Biochemist: The site on ubiquitin-related modifier 1 homolog mixes exposed hydrophobic side chains with charged loops. How does a small helical binder cover the greasy part while satisfying its polar neighbours?

The target is: MVWVYLQFSGGLETLFDNVKSHKVDIPSKKPDRTTVKSVVSYIQKKMLKKNPEMFLKGKELRPGILVLINDIDWELGGKEECIVESNDVVLFLSTLHGG

The starting minibinder, of 82 residues, is: SEEEIRELERIARALEREARAYRRFAETLQRLIEREERFGDGSPESRETLEILRRAYEKNLEYERRTKEKIRLVRRMIRALQ

Structural biologist: Every structure and binding effect here is computed, not measured. The binder's first helix sets Y22, F25 and L32 against target residues including L76, L68 and L66. Its second covers target L91, L93 and I72 and forms salt bridges with K20 and D71.

Biochemist: Binder E36 grazes target H97, and binder A56 grazes target L68 and D71. Might the E36Q, A56R mutant be expected to bind more poorly?

Structural biologist: No; predicted binding is similar, so the starting design remains the incumbent, our best so far. The binder sits differently, with neither new residue making a stable contact.

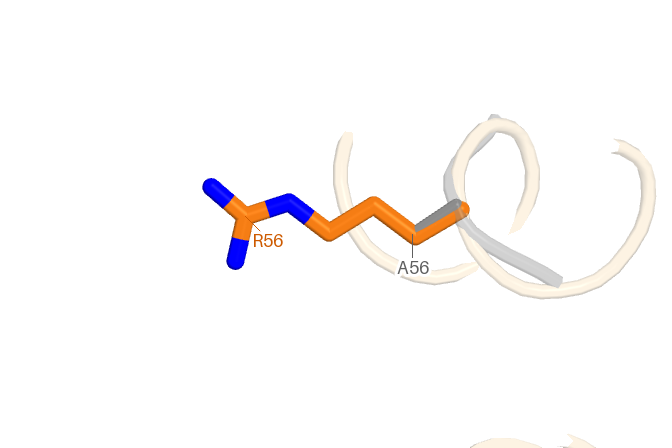
A56R, with the old binder overlaid on the new pose and no target residue near enough to draw; close-ups show old side chains gray, new ones orange and target residues blue. Dashes in these pictures mark polar contacts in a single prediction; the text follows the consensus of the predictions, so the two can differ.

Biochemist: Binder R35 hydrogen-bonds to the target's T95 backbone, and binder K59 rests against target D71 and I72. With R35Y and K59L, does the modelled binder hold on as well?

Structural biologist: No, it is predicted to hold less well. No reliable pose emerges, and neither substitution can be blamed separately.

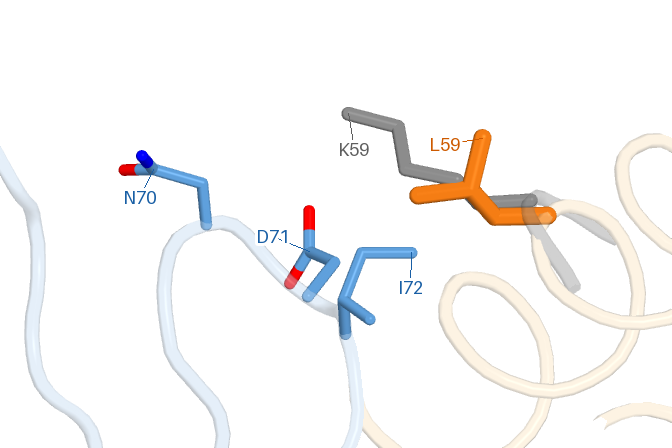
K59L beside target N70, D71 and I72.

Biochemist: Binder L29, on the first helix, just brushes target L66. Would L29M hurt the predicted grip?

Structural biologist: Yes, weaker binding is expected, and the placement becomes uncertain. So slight a contact hardly explains that; perhaps branched leucine supports helix packing better than flexible methionine.

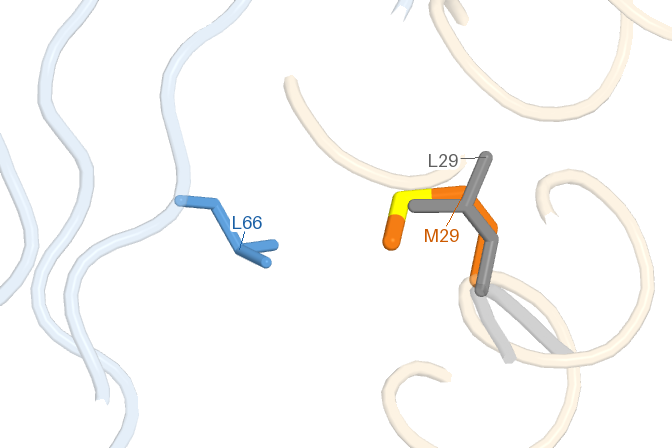
L29M beside target L66.

Biochemist: Binder L53, on the second helix, lies against target L93. Might L53Y together with L29M be expected to bind more poorly?

Structural biologist: Yes, poorer binding is expected, again without a dependable pose. Tyrosine may be too bulky there, but L29M alone could account for the decline.

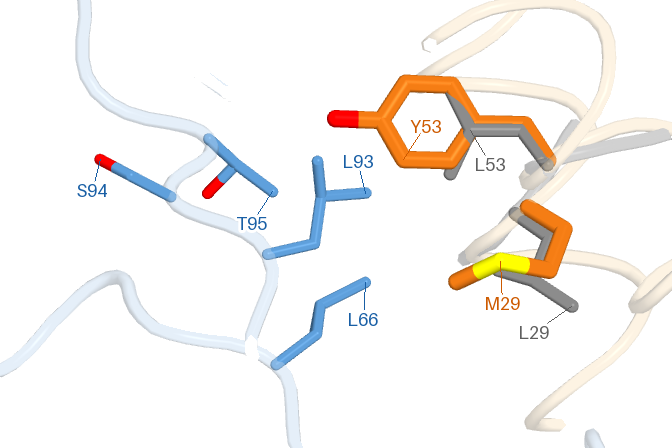
L53Y and L29M overlaid on the earlier pose, with target L66, L93, S94 and T95.

Biochemist: Binder F25 contacts target L68 and D73, and binder Y63 contacts target I72. Is the F25I, Y63R mutant predicted to hold on as well?

Structural biologist: Yes, about as well in the prediction, so the incumbent stays. The pose changes: I25 has no persistent partner, and R63 meets target L76. That says little about whether the original pose needs its aromatic rings.

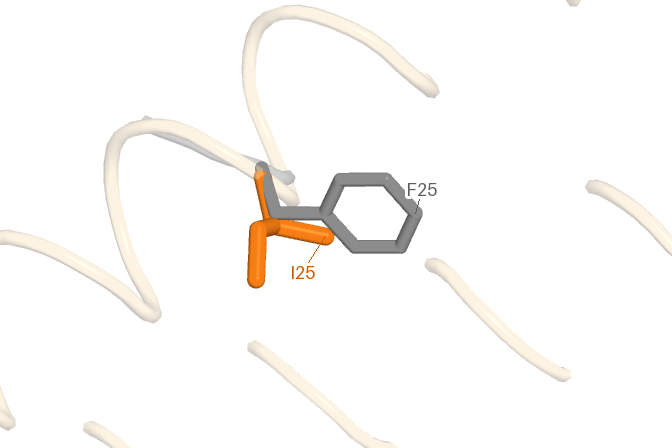
F25I, with the old binder overlaid on the new pose and no target residue within drawing range.

Biochemist: Would R35E, replacing the binder arginine that bonds to the target's T95 backbone, hurt the predicted grip?

Structural biologist: No, it is predicted to improve it, and this mutant becomes the incumbent. E35 only skims target L96 and H97, so contacts don't explain the gain. The arginine's hydrogen bond appears dispensable.

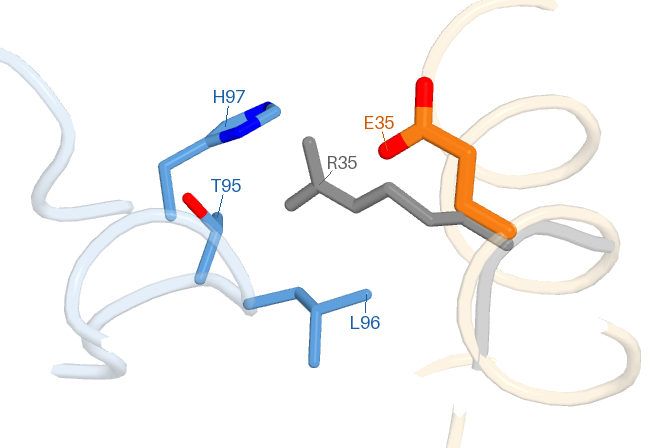
R35E beside target T95, L96 and H97.

Biochemist: Binder A21 sits against target L76, and binder I52 against target L91 and L93. Might adding A21Y and I52F be expected to weaken binding?

Structural biologist: No; predicted binding is similar, and neither is kept. The binder repositions, with neither ring steadily engaged, perhaps because the original arrangement lacks room.

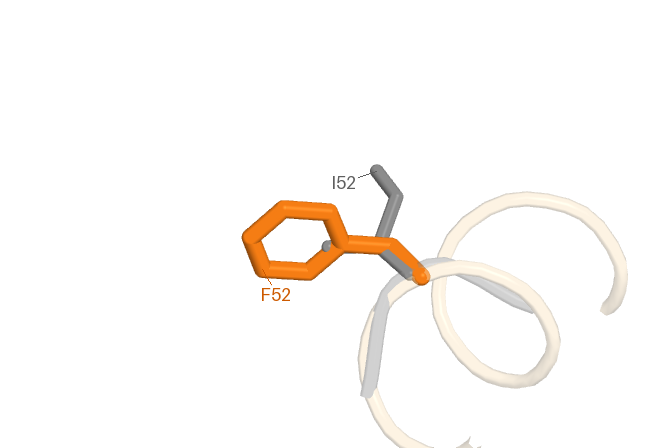
I52F, with the old binder overlaid on the new pose and no target residue near enough to draw.

Biochemist: Binder R55 lies against target D71 and forms a salt bridge with it. With R55M, plus A21P beside target L76, does the modelled binder hold on as well?

Structural biologist: No, it is predicted to hold less well, with no trustworthy pose. Proline may disrupt the first helix, and methionine cannot form the salt bridge; either could contribute.

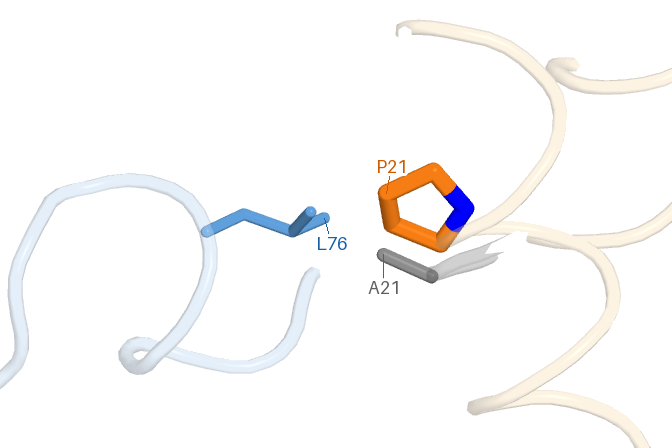
A21P beside target L76.

Biochemist: Would I52T and R55L, changing the binder's contacts with target L91, L93 and D71, hurt the predicted grip?

Structural biologist: No, computed binding holds roughly steady, and the incumbent stays. Neither new residue keeps a stable contact, but the binder adopts another pose, which may compensate.

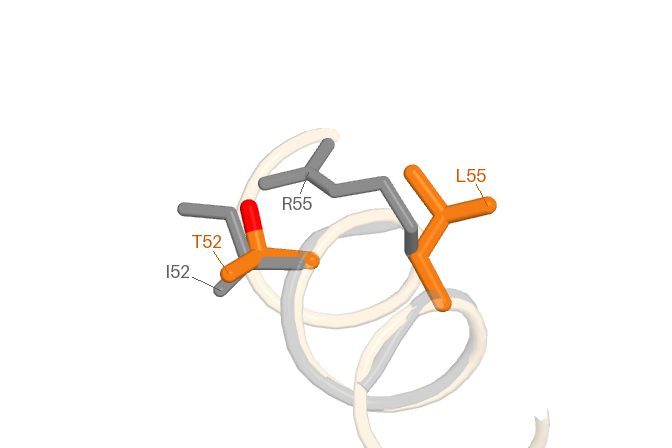
I52T and R55L, with the old binder overlaid on the new pose and no target residue within drawing range.

Biochemist: Binder E45, on the second helix, has no lasting target contact. Might E45R be expected to bind more poorly?

Structural biologist: No; it is predicted to bind better and becomes the incumbent. R45 lies against target G10 and G11 and forms a salt bridge with E13, although binder K59 leaves target I72. Reversing the charge probably turns repulsion into attraction, while the glycines allow a close approach.

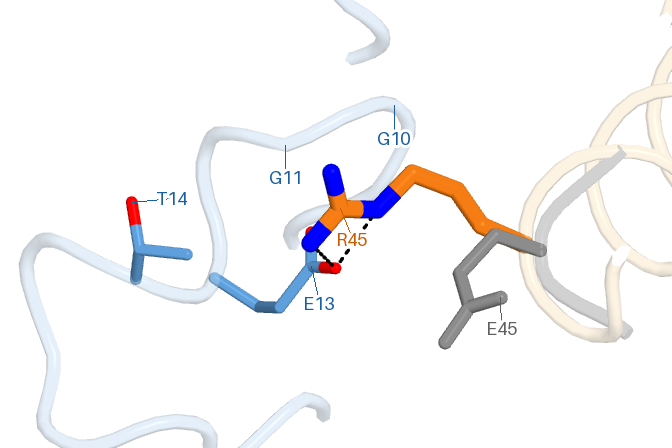
E45R beside target G10, G11, E13 and T14.

Biochemist: Binder A21 now only brushes target L76, while binder E35 rests against target H97. With A21G and E35L, does the modelled binder hold on as well?

Structural biologist: Yes, and the prediction is even better, so both join the incumbent. G21 and L35 keep those contacts, while binder E18 stops packing against target L76, and binder R55 retains only its salt bridge to target D71. Leucine may suit the histidine ring, but the contacts don't explain the gain, and neither substitution is isolated.

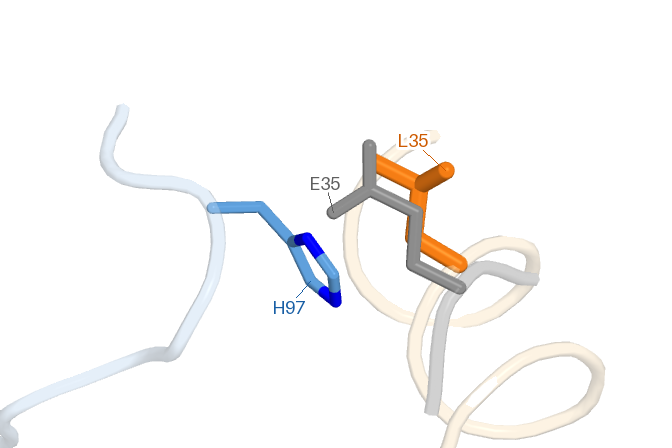
E35L beside target H97.

Biochemist: Binder N60 hydrogen-bonds to the target's D71 backbone. Would N60D hurt the predicted grip?

Structural biologist: Yes, far weaker binding is expected, with no reliable pose. Asparagine's amide can donate a hydrogen bond, whereas aspartate cannot, and its negative charge is probably unwelcome beside this acidic loop.

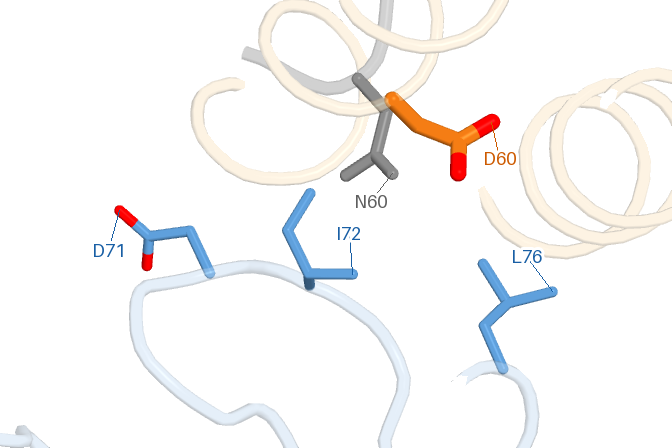
N60D beside target D71, I72 and L76.

Biochemist: Binder I52 still covers target L91 and L93, and binder R55 pairs with target D71. Might I52Q with R55I be expected to bind more poorly?

Structural biologist: Yes, much poorer binding is expected. The pose shifts, and neither replacement engages steadily. Losing hydrophobic cover and a charge pair together is a plausible cause, though the earlier incumbent tolerates substitutions at both positions in another pose.

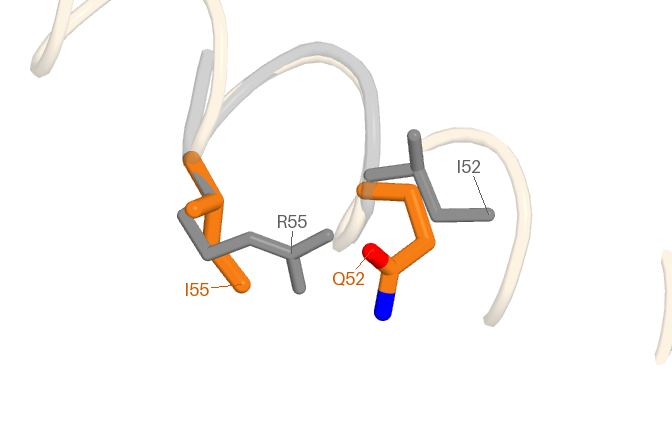
I52Q and R55I, with the old binder overlaid on the new pose and no target residue near enough to draw.

Biochemist: With R55I alone, replacing that partner of target D71, does the modelled binder hold on as well as the incumbent?

Structural biologist: No, it is predicted to hold less well. I55 finds no regular partner, and binder I52 loses target L91, so the salt bridge may help seat this version of the helix. The milder decline suggests that I52Q adds harm in the double mutant.

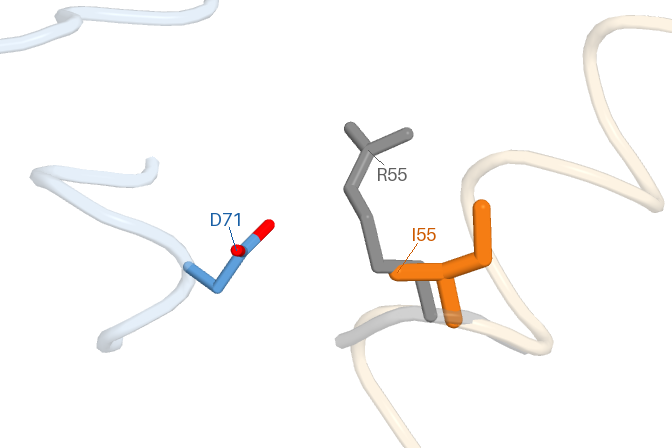
R55I beside target D71.

Biochemist: Binder E48 lies along target K20 and forms a salt bridge with it. Would E48I hurt the predicted grip?

Structural biologist: Yes, predicted binding weakens greatly. I48 makes no stable contact, and a new hydrogen bond from binder K59 to the target's N70 backbone doesn't compensate. The negative charge facing the lysine probably matters.

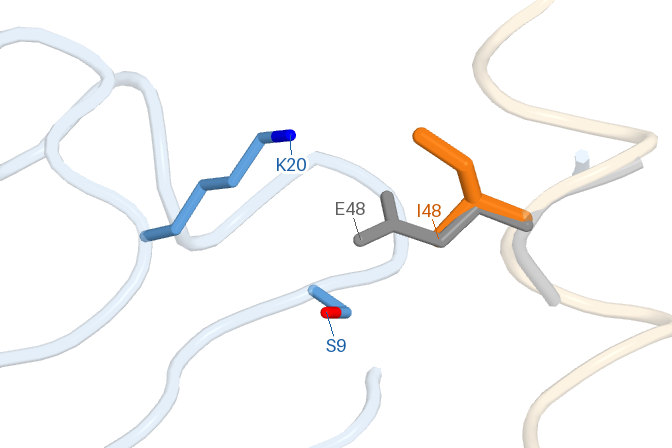
E48I beside target S9 and K20.

Biochemist: Take E48D at that same position facing target K20, with Y63F where the binder meets target I72. Might this mutant be expected to bind more poorly?

Structural biologist: No; better binding is predicted, and both are kept. D48 preserves the salt bridge, and F63 contacts target D71 as well as I72, although binder K59 loses a salt bridge to D71. A shorter acid seems sufficient and the tyrosine hydroxyl unnecessary, but either substitution could supply the gain.

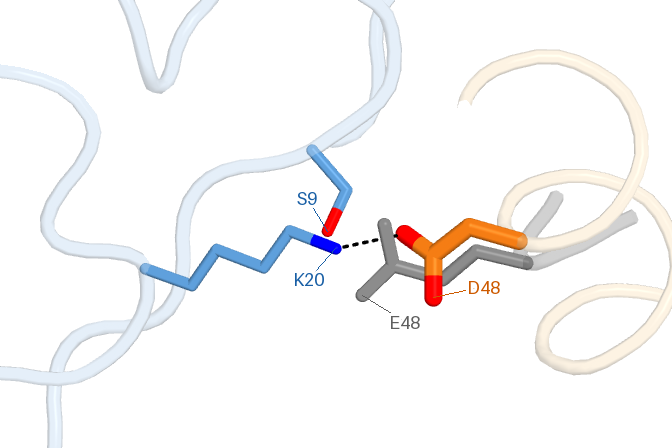
E48D beside target S9 and K20.

Biochemist: Which design comes out best overall?

Structural biologist: That one, carrying A21G, R35L, E45R, E48D and Y63F relative to the start. It is predicted to bind far better than the starting design, with a confidently modelled interface.

Its sequence is: SEEEIRELERIARALEREARGYRRFAETLQRLIELEERFGDGSPRSRDTLEILRRAYEKNLEFERRTKEKIRLVRRMIRALQ

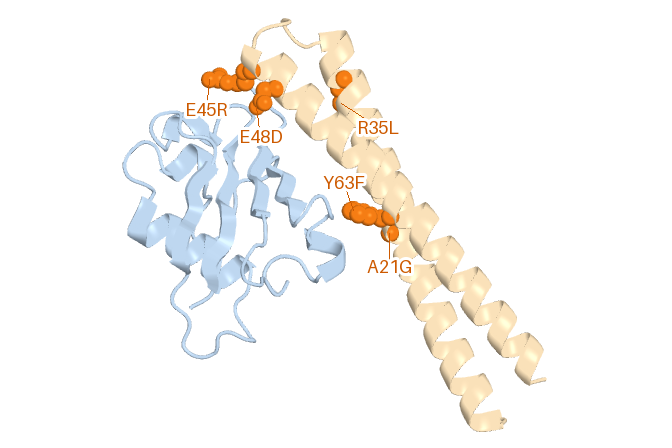
The whole final complex, with the target pale blue, the binder pale orange and side chains that differ from the start as orange spheres.

Biochemist: So what does this target want from a binder?

Structural biologist: The predictions favor a hydrophobic centre with matched polar edges. In the centre, binder Y22 covers target I72 and L76, F25 meets target L68 and D73, L32 meets target L66 and T95, and T49 and L53 share target L93. Those roles rest on modelled contacts, as none is changed alone. Binder K59 and aromatic F63 lie against the target's D71 loop.

At the edges, they favor arginine at binder position 45 for target E13, an acid at 48 for target K20, and a neutral hydrogen-bond donor at 60 for the target's D71 backbone. They also favor keeping binder L29, I52 and R55, and replacing R35 with glutamate or, alongside G21, leucine. They argue against aspartate at 60, isoleucine at 48 or 55 and methionine at 29, and less certainly against glutamine at 52 or proline within the first helix.